Student: A tryptophan in one of the target's loops stands out at this site. The target is a small secreted protein from Dikarya, or possibly one domain of it, and the binder is a nanobody, numbered sequentially along its chain.

Target: MRFSVTSAIAIIAGLTASGSAFVIDTFSGTNCDVVVQTGVNIWDNTCATWPEGFRSFKITVWGGSHQYAYFFAPDNCGSLPGAIGQGYVDSTTNNFRLGDCYHFNGASANAIASYAG

Starting nanobody: QVQLVESGGRLVQTGGSLRLSCAASGDINDRYVVGWFRQAPGKEREFVAAINLGGGTKYYADSVAGRFTISRDNAKNTVALQMNSLKPEDTAIYYCAAWPSSKSPSEVDYWGQGTQVTVSS

The two are predicted to dock like this:
Amino acid sequence: MRFSVTSAIAIIAGLTASGSAFVIDTFSGTNCDVVVQTGVNIWDNTCATWPEGFRSFKITVWGGSHQYAYFFAPDNCGSLPGAIGQGYVDSTTNNFRLGDCYHFNGASANAIASYAG
Amino acid sequence: QVQLVESGGRLVQTGGSLRLSCAASGDINDRYVVGWFRQAPGKEREFVAAINLGGGTKYYADSVAGRFTISRDNAKNTVALQMNSLKPEDTAIYYCAAWPSSKSPSEVDYWGQGTQVTVSS
Repeated sequence: MRFSVTSAIAIIAGLTASGSAFVIDTFSGTNCDVVVQTGVNIWDNTCATWPEGFRSFKITVWGGSHQYAYFFAPDNCGSLPGAIGQGYVDSTTNNFRLGDCYHFNGASANAIASYAG
Repeated sequence: QVQLVESGGRLVQTGGSLRLSCAASGDINDRYVVGWFRQAPGKEREFVAAINLGGGTKYYADSVAGRFTISRDNAKNTVALQMNSLKPEDTAIYYCAAWPSSKSPSEVDYWGQGTQVTVSS
């Protein structure tokens, strides 16, 4: 007699195959009022850039435990100490709340890098 | 159905520049990311750069950031990779790839056949 205990394992495998990115919506105003792009995956160990930049953002899906993001004014992820914003993008550190609007006090970000812990 | 055709691979000297092109045809749309991977002999295929066709977000691996630039020509439905300051380590077969923007670069739907780039010392 067979027992069905495999449903959760298949779901877990699918989640790991999608990558460990966090998801962000970006806006050209400071109040998340004019969309630049929504649903953008920020992949681990990559430099994501925006041609026109963004001045506010919302996090819509958490990254993994201790995933940390840096936001840069130039359109490159040069020196990490030169970031204009940074913080944990995971559910446990309370740096951000999902769906809340954040901004850089009028500055524009043109790149994001993200790293695990 | 999407077809991806790469062109522009050739032999160049260290410090030189090269522009690769990927012509996309078929049902490619704004929900896709189009990008480049490369594979050197004896190494795993690695992500290089990508552009989200919907919003124009560009992505670069750390190893090429600042040297390579990805761009899109909407009139011709092509994606280009401008490669500057080339190093021998950039020698590889370069593949164009496409996948949905809701997925990661580990979940590529379509591959081109590849174009050889060789950087001589």

How do they meet?

Tutor: These structures and binding effects are predictions from modelled interfaces, and none is measured. That tryptophan, target W43, lies against the binder's framework F47, CDR2 Y59, and CDR3 W99 and P105. Binder K58 and Y60 pair their backbones with target strand residues T49 and C47, while binder N52 and T57 hydrogen-bond to target Q37. Each step mutates the best design so far, which we call the reference.

Student: What happens with Y59→M in the binder's CDR2?

Tutor: The modelled interface deteriorates. Tyrosine's hydroxyl bonds to the backbone of target N41, and its ring rests against target W43 and A48. Methionine offers neither ring nor hydroxyl, which plausibly explains the result, though the variant has no reliable pose to inspect.

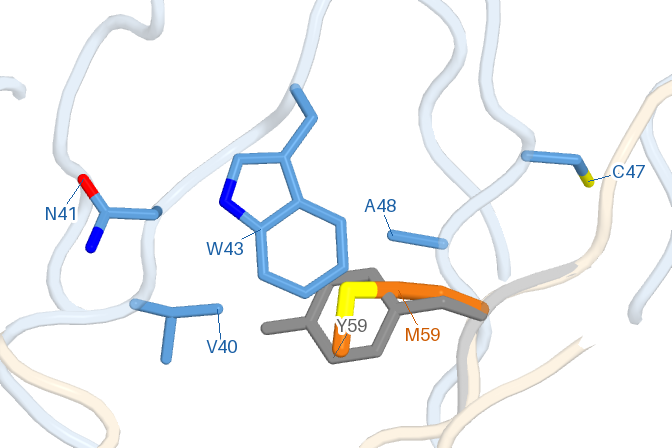
Y59→M laid onto the earlier pose near target N41, W43 and A48, with the old side chain gray, the new one orange and target residues blue. In every panel, a dashed line is a polar contact in that particular model; the discussion ignores those that don't recur across predictions.

Student: How about K103→Y with E107→M, both in CDR3?

Tutor: That pair ranks lower. Binder K103 only grazes target N41 and W43, and E107 has no lasting contact. Two charged side chains give way to more hydrophobic ones, but the variant's placement is uncertain and the old contacts do not explain the loss.

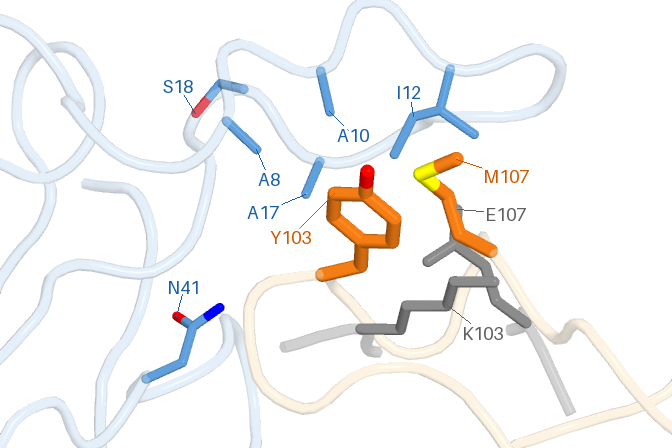
K103→Y and E107→M, with target residues including A17, S18 and N41.

Student: And V33→N in CDR1, G56→N in CDR2 and W99→F in CDR3?

Tutor: Together they come out behind in the prediction. Binder W99 leans on target W43 and V33 brushes it, while G56 just reaches target Q37 and P51. A smaller ring and a polar amide may cover the tryptophan less well. Without a dependable pose, that is an inference, and any of the three could be responsible.

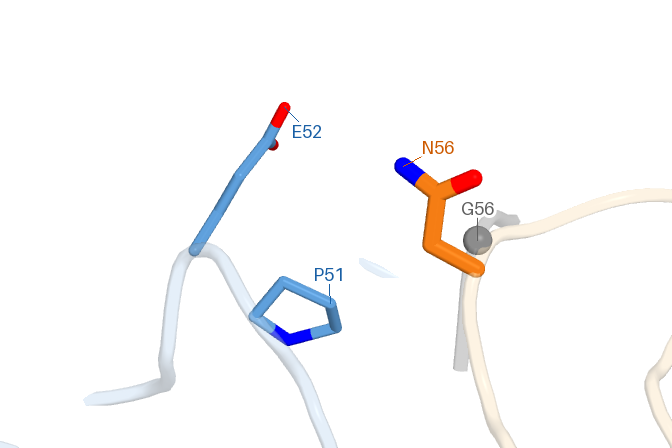
G56→N beside target P51 and E52.

Student: What do G56→R and T57→V do in CDR2?

Tutor: The modelled interface improves greatly, and this becomes the reference. Where glycine hardly made contact, R56 lies along target P51, forms a salt bridge with target E52 and bonds to target Q37 through its backbone. Binder T57 bonded to Q37 and touched target W50; V57 gives up the hydroxyl and nestles against Q37, V40 and W50.

Valine has threonine's branched shape with an entirely nonpolar surface, which seems to suit that patch, and arginine is long enough to cross a proline and reach an acid. The two mutations share the credit.

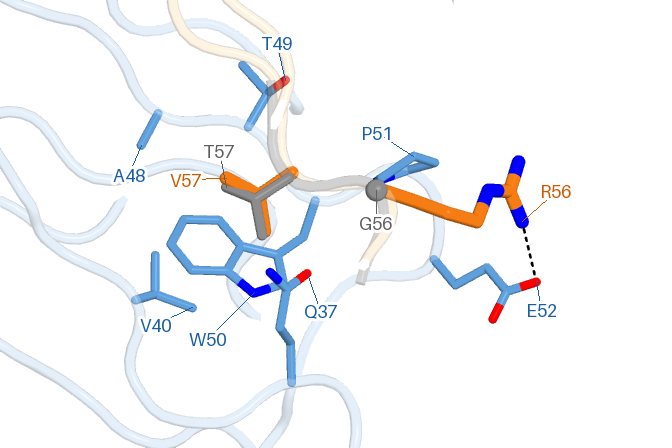
G56→R and T57→V with target Q37, V40, W50, P51 and E52.

Student: Suppose three binder positions become leucine: R56→L, Y59→L and P105→L.

Tutor: The design ranks far lower. Leucine cannot supply R56's charge for target E52, Y59's hydroxyl for target N41, or the rigid ring that P105 sets against target W43. The prediction settles on no trustworthy arrangement, so we cannot say which loss matters most.

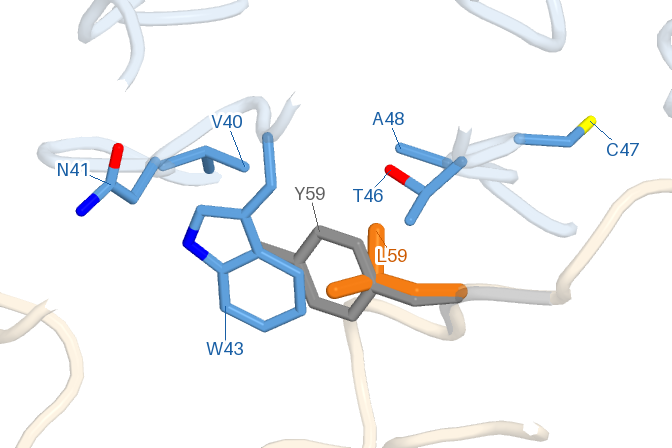
Y59→L laid onto the earlier pose among target N41, W43, T46 and A48.

Student: What about N52→D in CDR2, with P100→L and S101→K in CDR3?

Tutor: This one comes out ahead in the prediction, and all three mutations carry forward. In the reference, binder N52 has only slight contact with target Q37, whereas D52 hydrogen-bonds to it. A carboxylate is a good acceptor for glutamine's amide, so that may be the gain, though it is not isolated.

Binder position 100 makes no consistent contact before or after. K101 keeps serine's bond to target N41, which uses the binder's backbone, while a similar bond from binder S102 disappears.

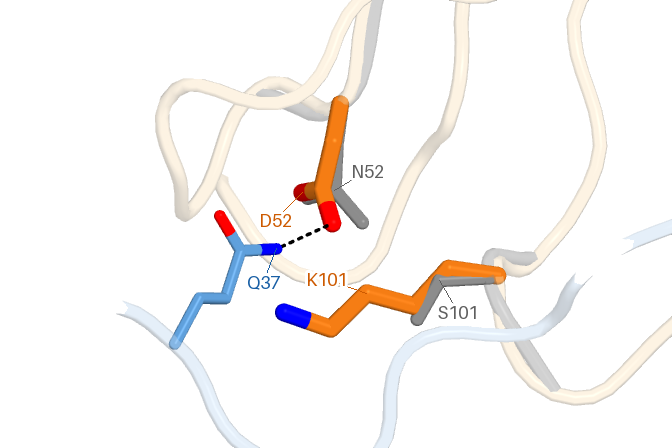
N52→D and S101→K with target Q37, the old binder laid onto the new pose.

Student: How do R56→K and V57→I in CDR2 fare with S104→G in CDR3?

Tutor: They rank lower than the reference. K56 keeps arginine's contacts with target Q37 and P51. I57 meets target Q37, V40 and W50 as valine does, but lacks its backbone bond to Q37. Binder position 104 skims target W43 either way. Isoleucine's extra carbon might nudge the backbone, or glycine might loosen CDR3, but such similar contacts leave the cause open.

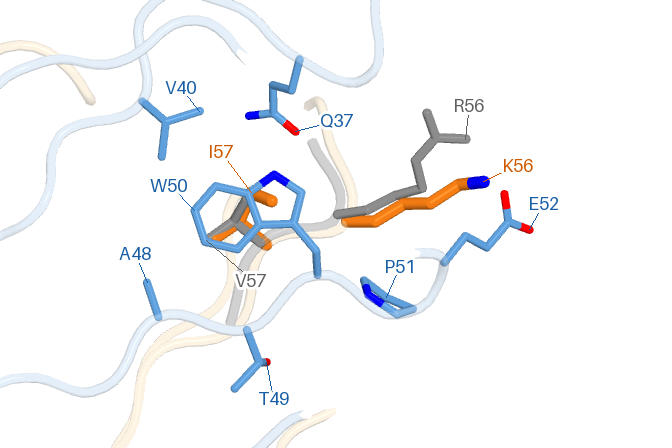
R56→K and V57→I near target Q37, V40, W50, P51 and E52.

Student: What does G55→T do by itself in CDR2?

Tutor: With that mutation, the modelled interface deteriorates. Glycine scarcely meets target Q37, while threonine presses against it and bonds to it through the backbone. Binder V57 also gains contact with target A48. However, binder D52 and R56 lose their bonds to Q37, and R56 leaves target P51. A side chain here appears to gain its own contacts at its neighbours' expense.

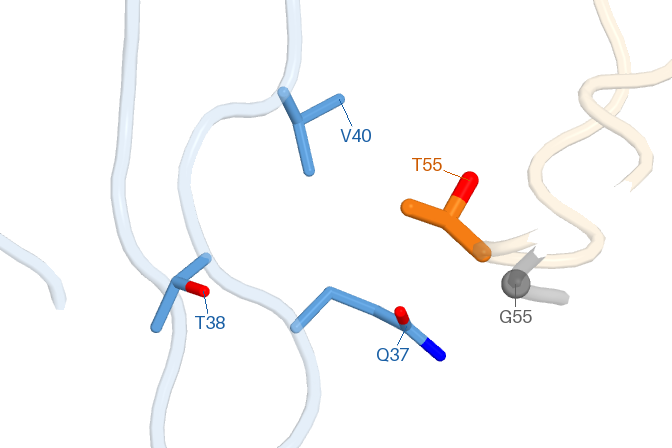
G55→T beside target Q37, T38 and V40.

Student: And D52→Y together with G55→S, in the same loop?

Tutor: They fall far behind in the prediction. Y52 trades aspartate's bond to target Q37 for packing against Q37 and V40 and a bond to the backbone of target N41. S55 now bonds to Q37, but binder R56 again loses its backbone bond there. The additions may disturb how CDR2 fits around the glutamine, though neither mutation can be blamed alone.

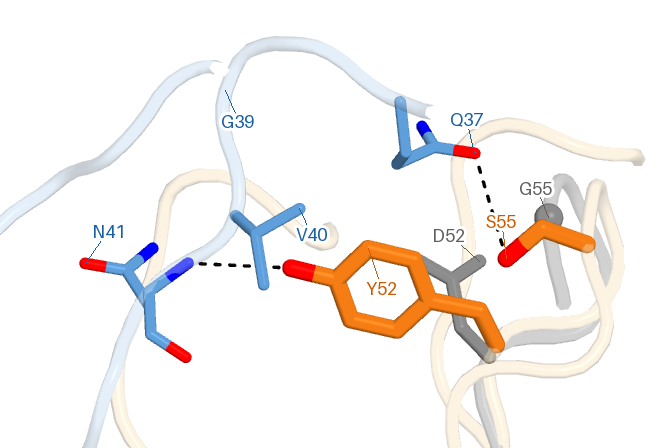
D52→Y and G55→S with target Q37, G39, V40 and N41.

Student: What comes of S104→T in CDR3?

Tutor: It ranks higher and becomes the reference. Serine only brushes target W43, whereas threonine sits against it, and binder A50 now meets W43 too. Threonine adds a methyl group while keeping the hydroxyl, probably filling a little space beside the ring. Because this is a single mutation, the predicted gain belongs to it.

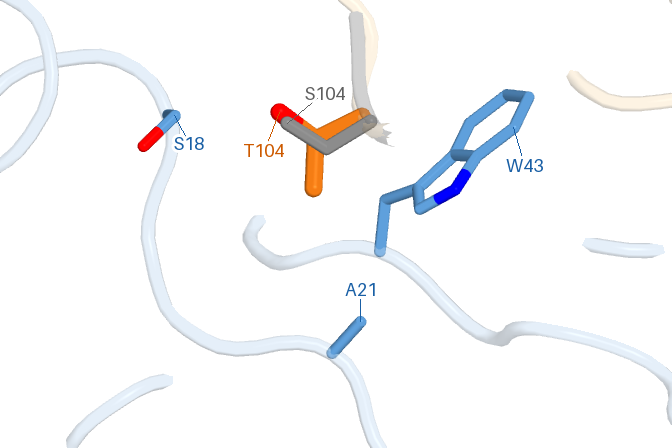
S104→T near target S18, A21 and W43.

Student: How about G55→N and Y59→R in CDR2, plus K101→R in CDR3?

Tutor: The modelled interface deteriorates sharply. In this reference, binder G55 and K101 make only glancing contact with target Q37 and N41, respectively. Y59 bonds to the N41 backbone and lies against target W43, T46 and A48, a fairly nonpolar surface that may suit a flexible, charged arginine poorly. No convincing pose emerges, and position 55 could contribute too.

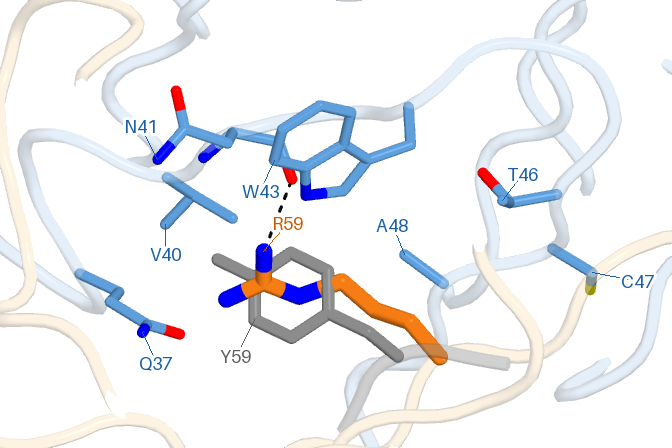
Y59→R among target N41, W43, T46 and A48.

Student: What if the only mutation is V57→L in CDR2?

Tutor: It ranks far lower. Leucine still touches target V40 and W50 and picks up A48, but it loses valine's contact with Q37, and binder R56 loses its backbone bond to that glutamine. Leucine is longer and branches farther from the backbone, so shape seems to matter here beyond hydrophobicity. That also fits the earlier isoleucine variant.

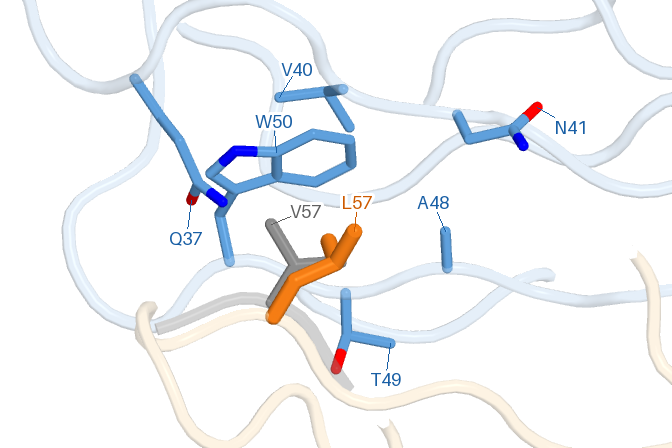
V57→L with target Q37, V40, A48 and W50.

Student: What happens with K103→Y and P105→Y in CDR3?

Tutor: This pair comes out well behind in the prediction, a large loss. In the reference, binder K103's backbone bonds to target N41 and W43, and P105 rests on W43. Y103 hardly reaches either residue, and Y105 has no stable contact. The pose shifts, and binder F47, A50 and T104 all leave W43, although K101 gains a backbone bond to N41. The bulky rings probably cannot fit into the close arrangement around the tryptophan.

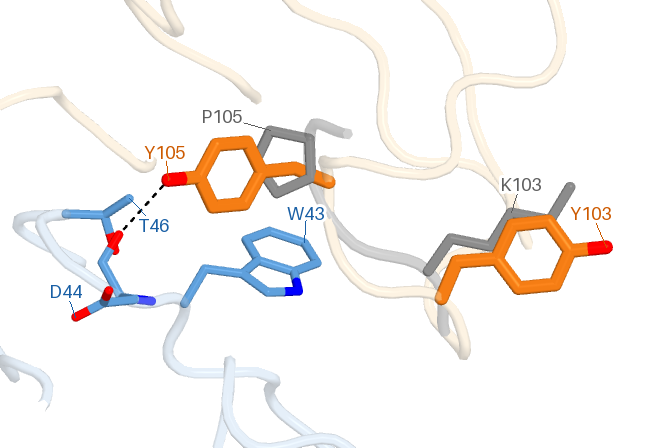
K103→Y and P105→Y near target W43, D44 and T46.

Student: And K58→R and Y59→G in CDR2, with P105→L in CDR3?

Tutor: Again the design ranks far lower. Binder K58 bonds to target T49 through its backbone, which arginine could in principle preserve. Glycine removes Y59's whole side chain and leucine replaces P105's ring, both partners of target W43. Those seem likelier causes, but the pose is too uncertain to check.

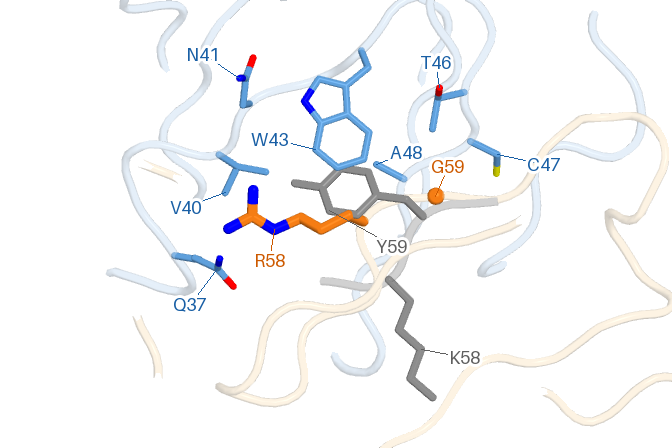
K58→R and Y59→G laid onto the earlier pose near target N41, W43, T46 and A48.

Student: What about another aromatic in CDR2, Y59→W?

Tutor: The modelled interface deteriorates here too. Tryptophan keeps the bond to the target N41 backbone and the contacts with W43 and A48, and binder K101 gains a backbone bond to N41. Tyrosine's contact with target T46 is lost, however. The larger ring may fit less neatly, so an aromatic with a hydrogen-bond donor is apparently not sufficient.

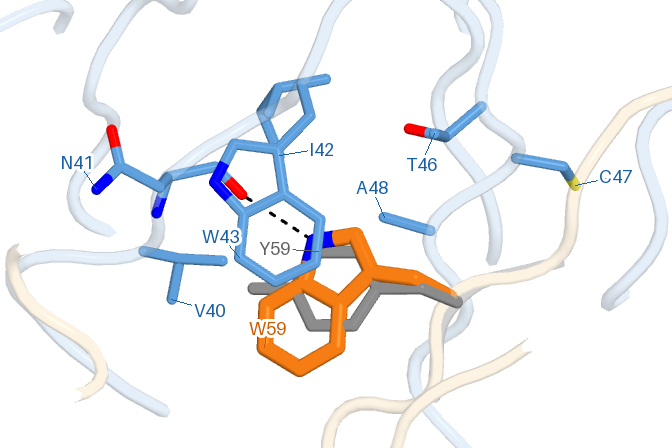
Y59→W with target N41, W43, T46 and A48.

Student: How do Y59→P in CDR2 and S106→T in CDR3 turn out?

Tutor: They land far behind in the prediction. Binder S106 has no regular target contact. Proline removes tyrosine's aromatic ring and hydroxyl, and it constrains the backbone between binder K58 and Y60, which pair with target T49 and C47. That could disrupt the strand pairing, but it remains an inference because the variant has no credible placement.

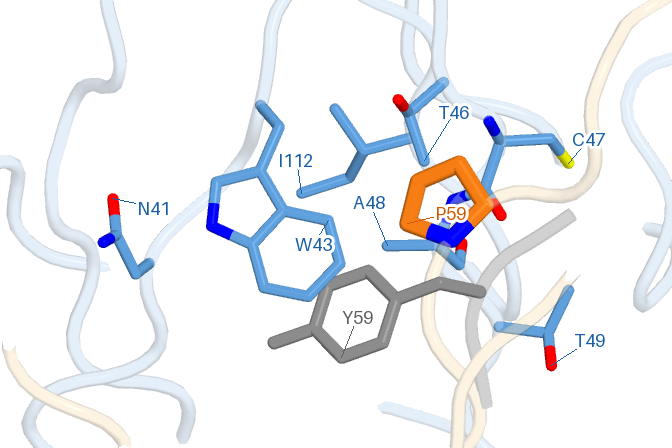
Y59→P laid onto the earlier pose near target N41, W43, C47, A48 and T49.

Student: Which design is best overall?

Tutor: The one carrying N52→D, G56→R, T57→V, P100→L, S101→K and S104→T. It ranks far higher than the start, and its interface is predicted with confidence.

Final nanobody: QVQLVESGGRLVQTGGSLRLSCAASGDINDRYVVGWFRQAPGKEREFVAAIDLGGRVKYYADSVAGRFTISRDNAKNTVALQMNSLKPEDTAIYYCAAWLKSKTPSEVDYWGQGTQVTVSS

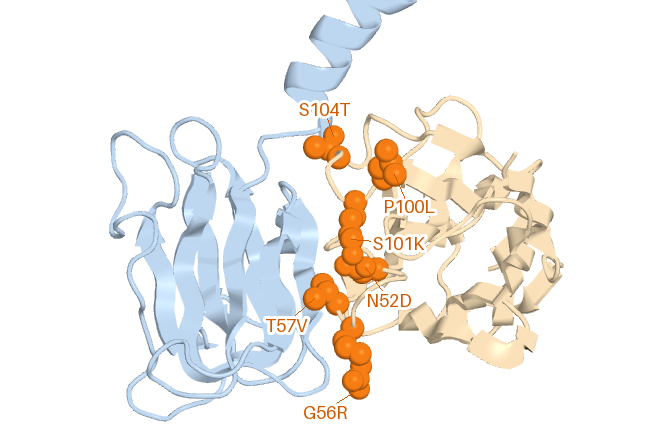
The whole final complex, with the target pale blue, the binder pale orange and side chains that differ from the start as orange spheres.

Student: So what does this target want from a binder?

Tutor: The predictions favor a close enclosure of target W43, formed by binder V33, F47, A50, Y59, W99, T104 and P105, with threonine preferred over serine at 104. They favor tyrosine at 59, pairing a ring with a bond to the target N41 backbone. On either side, binder K58 and Y60 hold the target strand through their backbones, while K103's backbone bonds to target N41 and W43, and framework D62 bonds to target Y115.

Around target Q37, they favor an acceptor such as D52, glycine at 55, and compact, nonpolar V57 against target V40 and W50. Long, positive R56 reaches target P51 and E52, although its contribution and D52's appear only alongside other mutations.

They disfavor replacing Y59, enlarging positions 55 or 57, and putting tyrosines at 103 and 105 together. Above all, they argue against adding a contact that displaces the ones already surrounding Q37 or W43.